Scientist: The target is carbonic anhydrase from Candidatus Magasanikbacteria bacterium.

Target sequence: MAKQIESALVRCMDYRLTSRVNTWMEEQGIMDMCDIISLAGASQAVVVDVDSPDARCLLRQIRLAKELHGIQTLYLMHHTDCGAYGGHGAFENETQEQEKHIADMHKAKKLIEEQFDTLSVVCVLAVMTSDTDIDFVEQE

Starting nanobody, numbered sequentially: EVQLVESGGGQVETGGSLRLSCQASGSTSDIIVMAWFRQRPGKEREFVATIWIIDDYTTYGSSVKGRFTISRDNAKSTVYLQMNSLKPEDTAVYYCYANYLGRESWGQGTQVTVSS

Predicted starting complex, target first:
Amino acid sequence: MAKQIESALVRCMDYRLTSRVNTWMEEQGIMDMCDIISLAGASQAVVVDVDSPDARCLLRQIRLAKELHGIQTLYLMHHTDCGAYGGHGAFENETQEQEKHIADMHKAKKLIEEQFDTLSVVCVLAVMTSDTDIDFVEQE
Amino acid sequence: EVQLVESGGGQVETGGSLRLSCQASGSTSDIIVMAWFRQRPGKEREFVATIWIIDDYTTYGSSVKGRFTISRDNAKSTVYLQMNSLKPEDTAVYYCYANYLGRESWGQGTQVTVSS
């Protein structure tokens, strides 16, 4: 039984993501070949305190995906209107909200790549244009 | 449930300063963010500043950045808005806001009047 896959996805637990993220994974060619790691706020815990219980849990799951399944790419996905960030209402506007998520994803990418030097982290922002419509934007 | 009580409003001349306070009570451990909004005469309620409880990260509305500072005292579940270099256009009712696990609470508001 071959257990080798190419990627894992870290995403928020938000139920609005499930259908559209599955479609996105099909478009990337990773559907059914991608471990899923889901928790509120995605990588927020790692950015705030890498030694917190949630951060340790996330990092352990990444290590397992790498060691057991041989993943080479980690997709790190945040979404706008995230409850762990206080939703849209915590920000003045869409630009301010997206900038916060992008900055946190880049910090998390740096921390993760430092711990897993053979792992490539790709940041993706899921921009919620409604409860059912999402634009997925890969970040540099 | 979270209840919010504002204080510190009043009348001040242009260029002056005021400090608003907002004390939270109830389920305060569930709070994700606390913020200030304001409603200017004849206008919709607008964003002023937010502070994230988890890490004290702050953001500001473009019209107040550099003049207003949001801060908090964790021991008292209190959030402050230090308002400096006040202008007549800062005249508004200022509302304290909290998001706690997807629920929202608003204070009753405190009037700030900046005279010419």

Colleague: The structures and binding effects here are model predictions, so experiments might show something different.

Scientist: What do I32F in the binder's CDR1 and N99D in CDR3 do?

Colleague: The mutant ranks far lower, with no reliable placement on the target. I32 originally rests against the target's Y85, and N99 grazes its G86. Extra bulk or new charge may fit poorly there.

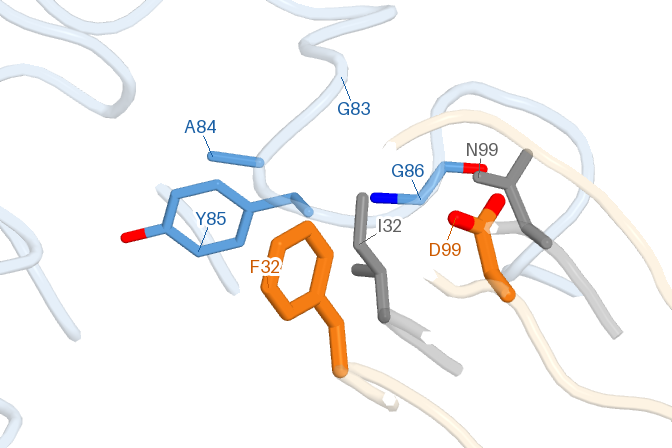
I32F and N99D near the target's Y85 and G86, with old side chains gray, new ones orange and target residues blue. In every panel, a dashed line is a polar contact in that particular model; the text follows the consensus of the predictions, so the two can differ.

Scientist: How about T50R and Y57R, both in CDR2?

Colleague: Computed binding drops sharply, and the pose is uncertain. T50 normally hydrogen-bonds to the backbone of the target's A90, while Y57 lies against its K100. Arginine may crowd the first site and repel the lysine at the second.

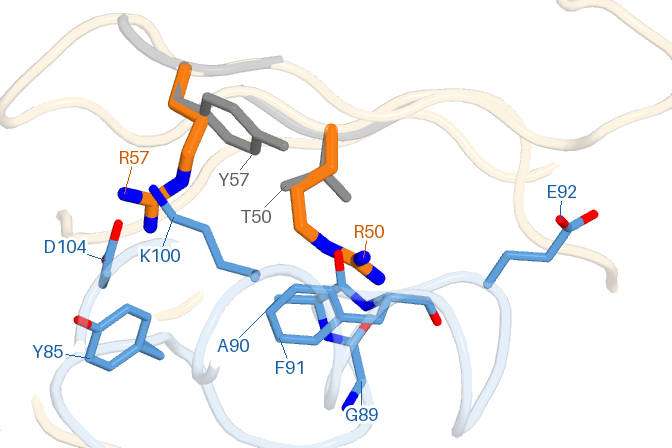
T50R and Y57R overlaid on the earlier pose, near the target's A90 and K100.

Scientist: And Y57D with L101Y in CDR3?

Colleague: That mutant ranks far higher and becomes the current lead. D57 replaces ring packing with a salt bridge to the target's K100. Y101 brushes its G83, where leucine makes no lasting contact, and the binder's framework F47 gains contact with A90. Charge pairing is the likeliest explanation, though neither edit appears alone.

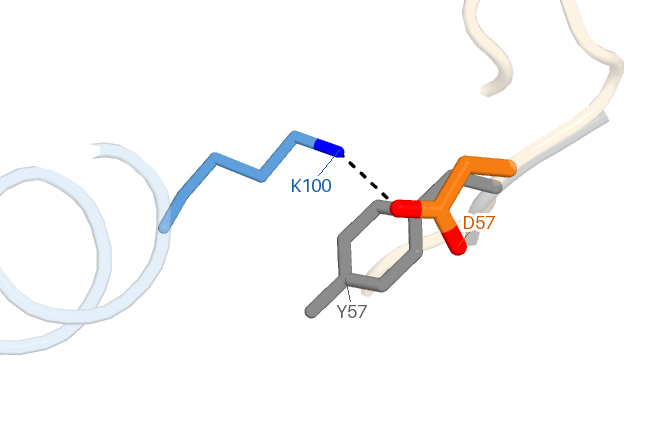
Y57D beside the target's K100.

Scientist: What happens with I32T, D57Y and, in CDR3, Y97E?

Colleague: They are predicted to destabilize the complex greatly. Y57 gives up the salt bridge, and the smaller, polar T32 only skims the target's G83 and A84 instead of nestling against A84 and Y85. E97 loses a faint contact with G89, and the binder's T59 loses its hydrogen bond to Q96.

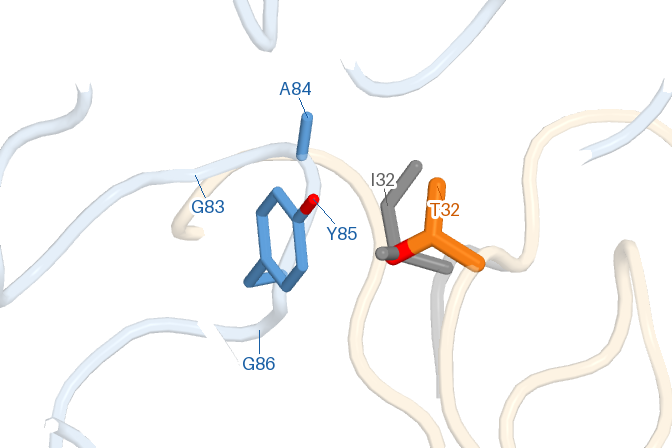
I32T near the target's G83, A84 and Y85.

Scientist: Suppose we combine W52E in CDR2 with Y97T and Y101L.

Colleague: Computed binding falls steeply, without a dependable pose. In the current lead, W52 hydrogen-bonds to the target's Y85 backbone and presses against Y85, F91 and K100. Glutamate cannot replace that broad ring, probably a greater loss than the two lightly engaged tyrosines.

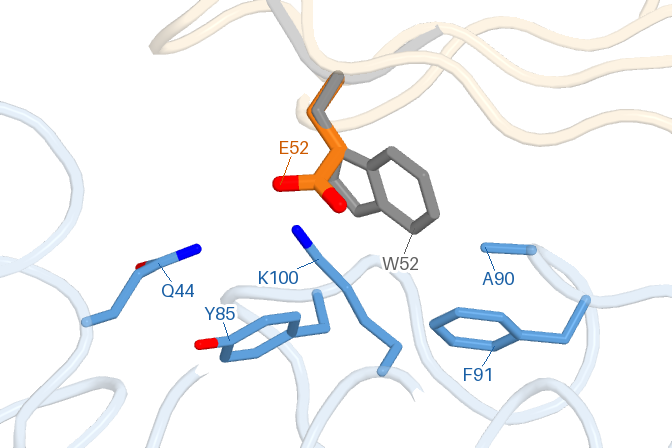
W52E near the target's Y85, F91 and K100.

Scientist: What about I32F, W52A and Y97N?

Colleague: This ranks far lower and cannot be placed confidently. Alanine removes both tryptophan's packing surface and its hydrogen-bond donor. That fits an anchoring role for W52, although I32F also appears in an earlier poorly ranked mutant.

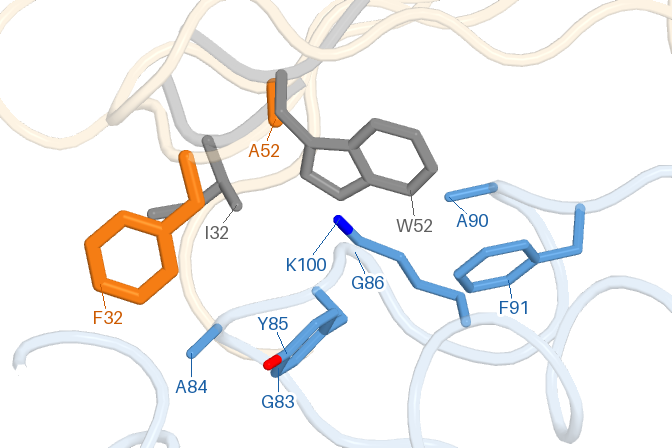
I32F and W52A near the target's A84, Y85 and F91.

Scientist: Take V33A in CDR1, D55Y in CDR2 and Y101L.

Colleague: Computed binding goes down. Y55 keeps contact with the target's V48 and adds hydrogen bonds to K100 and D104. However, A33 loses the target's G86 and A90, L101 loses G83, and the binder's D57 sits near the like-charged D104. The new bonds apparently don't compensate.

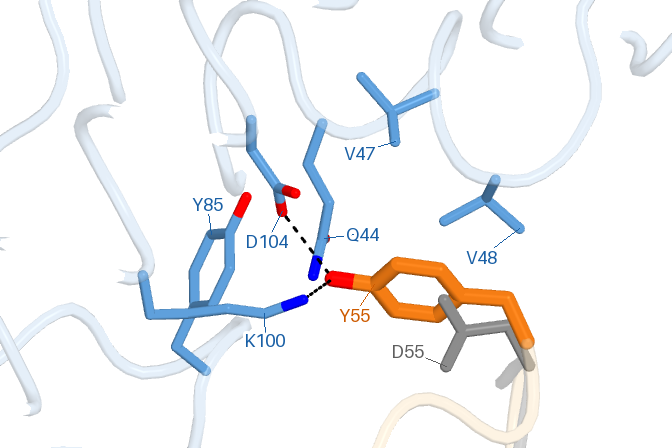
D55Y near the target's V48, K100 and D104.

Scientist: How do D55W and Y101N fare?

Colleague: The ranking is about unchanged, so the current lead stays. W55 covers the target's Q44 as well as V48, while N101 loses the light touch on G83. Either both positions are tolerant or the effects cancel.

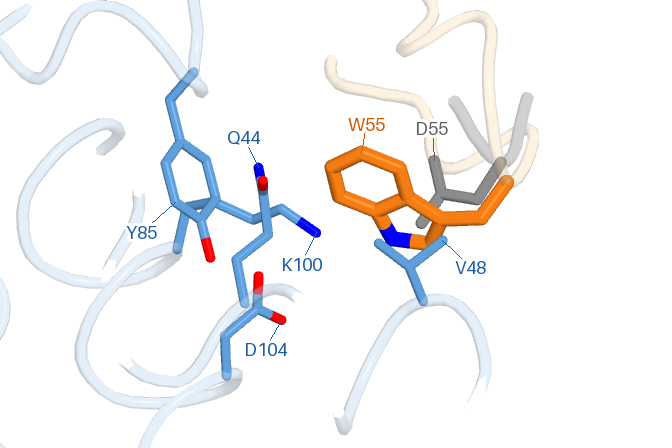
D55W near the target's Q44 and V48.

Scientist: And I54F in CDR2, together with D57N and Y101T?

Colleague: That mutant ranks far lower. F54 extends from the target's V48 to Q44 and Y85, but neutral N57 hardly reaches K100, and T101 loses G83. The binder's D55 leaves V48 to pair with K100 instead. This suggests that where the acid sits matters, though bulk at 54 could also hurt.

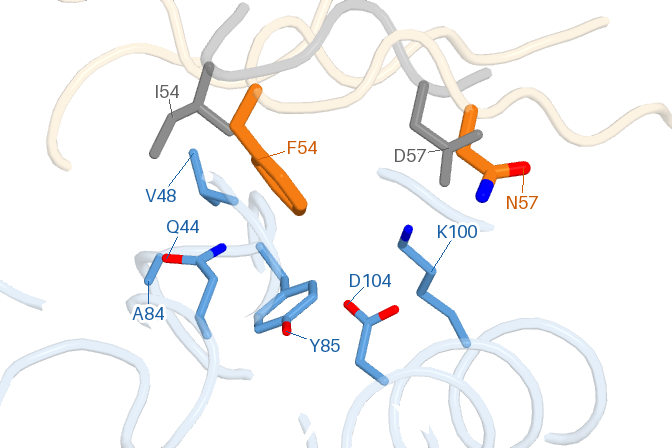
I54F and D57N near the target's V48, Y85 and K100.

Scientist: What comes of T50I, I54L and T59R, all in CDR2?

Colleague: Strong destabilization of the complex is predicted, and the pose is unresolved. Isoleucine lacks the hydroxyl that T50 offers the target's A90 backbone. Long, charged arginine may not reproduce T59's hydrogen bond and close fit with the target's Q96. I54L, beside V48, is chemically milder.

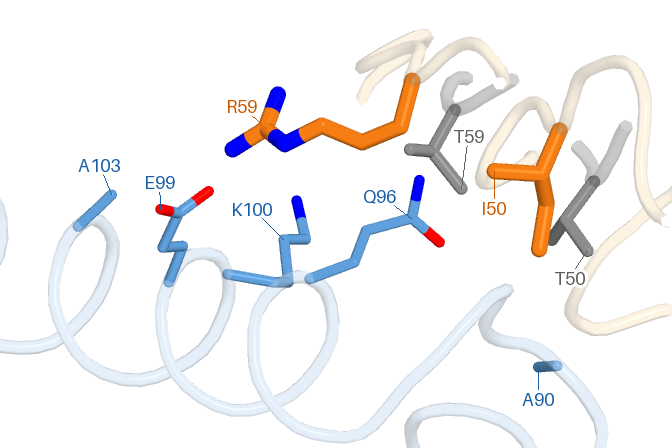
T59R and T50I near the target's Q96 and A90.

Scientist: What about T59P with Y97N?

Colleague: Computed binding goes far down, with no trustworthy pose. Proline removes the hydroxyl facing the target's Q96 and may distort the binder's strand. Y97 only grazes the target's G89, so I suspect the proline more.

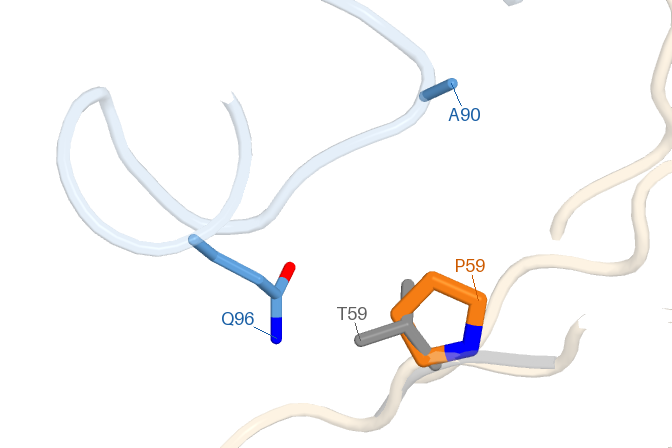
T59P overlaid on the earlier pose, near the target's A90 and Q96.

Scientist: How about I54G, D55N and Y97I?

Colleague: This mutant ranks higher, and the current lead takes on all three edits. G54 nearly lets go of the target's V48, N55 stays against it, and I97 makes no lasting contact. The binder's framework S62 gains a hydrogen bond to the target's E92, though D57 lies near the like-charged D104. Removing a charge beside nonpolar V48 may help, but the contacts don't settle it.

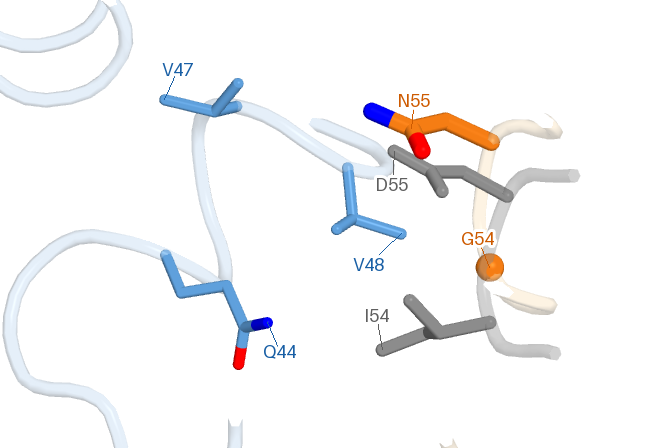
D55N and I54G near the target's V48.

Scientist: What do T50F, T59W and Y101M do?

Colleague: They are predicted to destabilize the complex severely, leaving its arrangement uncertain. Large rings replace the small threonines bonded to the target's A90 and Q96, probably crowding both sites. Methionine also replaces a tyrosine that now rests on the target's A84.

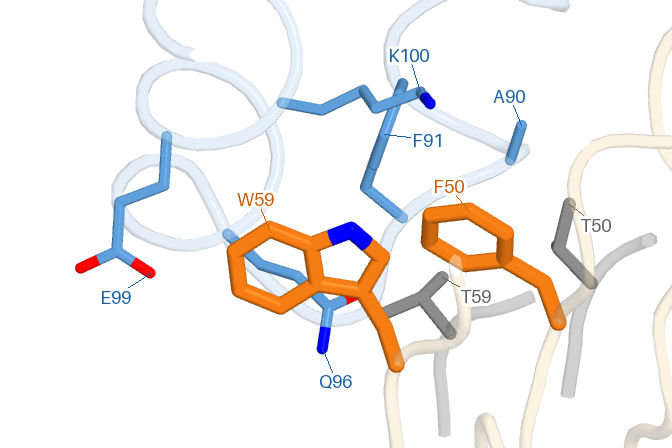
T59W and T50F near the target's Q96 and A90.

Scientist: And G54N with Y101P?

Colleague: Computed binding holds about level, and neither edit is kept. N54 restores fuller contact with the target's V48, while P101 loses A84. These may be offsetting changes, or simply minor ones.

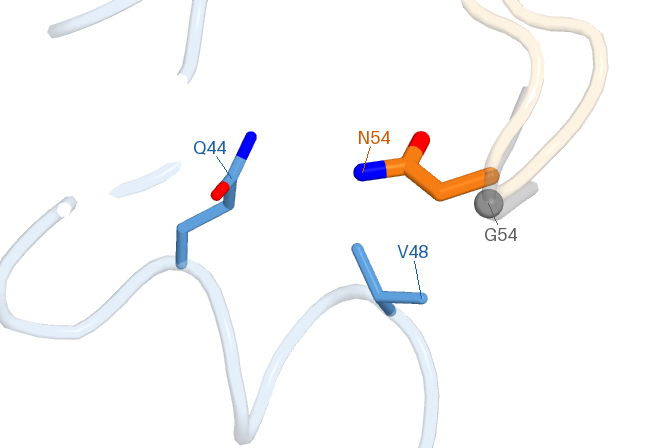
G54N near the target's Q44 and V48.

Scientist: What happens with V33A and, in CDR3, Y100E?

Colleague: The pair is predicted to stabilize the complex, and both join the current lead. Neither new side chain contacts the target steadily. Instead, the binder's I32 settles against Y85, N99 hydrogen-bonds to the G86 backbone, and Y101 gains G83, while W52 loses its packing against Y85. That N99 bond also appears in the earlier V33A mutant, so alanine may make room for it, though that mutant ranks lower.

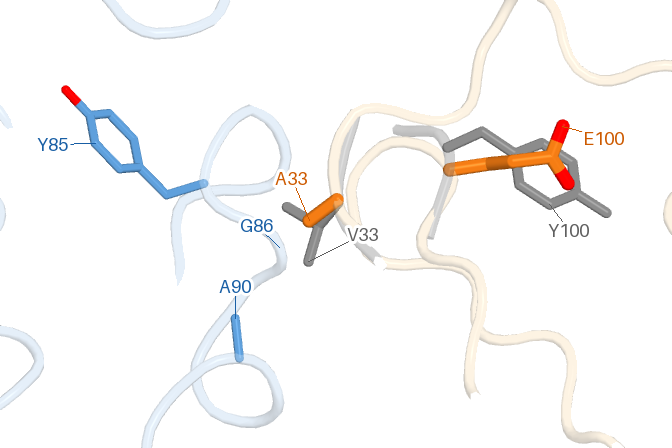
V33A and Y100E with the target's Y85, G86 and A90.

Scientist: How about T50D and Y101L?

Colleague: The mutant ranks far lower and has no convincing pose. Aspartate puts a charge against the target's A90 and, unlike threonine, cannot normally donate a hydrogen bond. Leucine also replaces the ring lying on the target's G83 and A84.

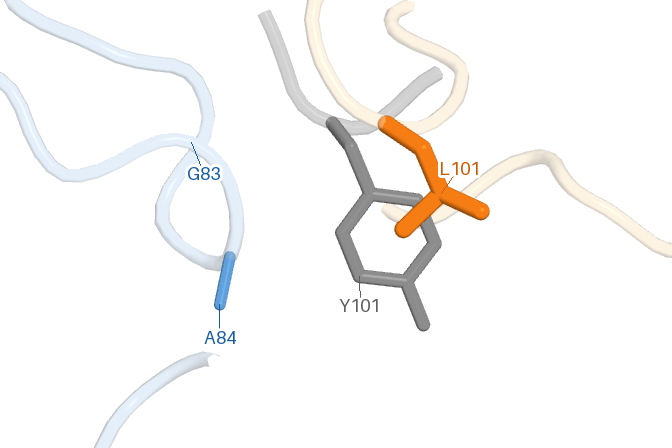
Y101L overlaid on the earlier pose, near the target's G83 and A84.

Scientist: Which design comes out best overall?

Colleague: The one carrying V33A, I54G, D55N, Y57D, Y97I, Y100E and L101Y. It ranks far higher than the start, with a confidently predicted interface.

Final sequence: EVQLVESGGGQVETGGSLRLSCQASGSTSDIIAMAWFRQRPGKEREFVATIWIGNDDTTYGSSVKGRFTISRDNAKSTVYLQMNSLKPEDTAVYYCIANEYGRESWGQGTQVTVSS

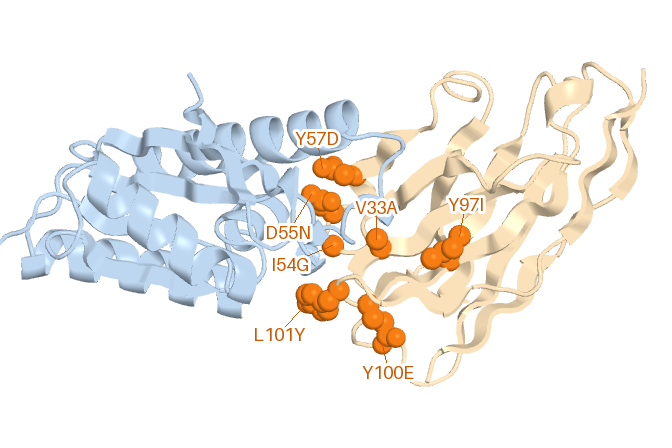
The final complex, with the target pale blue, the binder pale orange and side chains that differ from the start as orange spheres.

Scientist: So what does this target want from a binder?

Colleague: The predictions favor an interface centered on CDR2: tryptophan at 52 against the target's Y85 backbone, F91 and K100, small hydroxyl-bearing threonines at 50 and 59 for A90 and Q96, and aspartate at 57 to pair with K100. In the framework, aromatic F47 covers the target's A90 to E92, while Y60 and S62 hydrogen-bond to Q96 and E92. The binder's nonpolar I32, polar N99 and aromatic Y101 line the target's stretch from G83 to G86.

Binder positions 54, 55 and 101 look more forgiving. The predictions argue against replacing I32, W52 or either threonine, or removing the charge at 57, and extra contacts alone don't ensure a higher rank. Since every mutant combines edits, these single-position preferences remain inferences.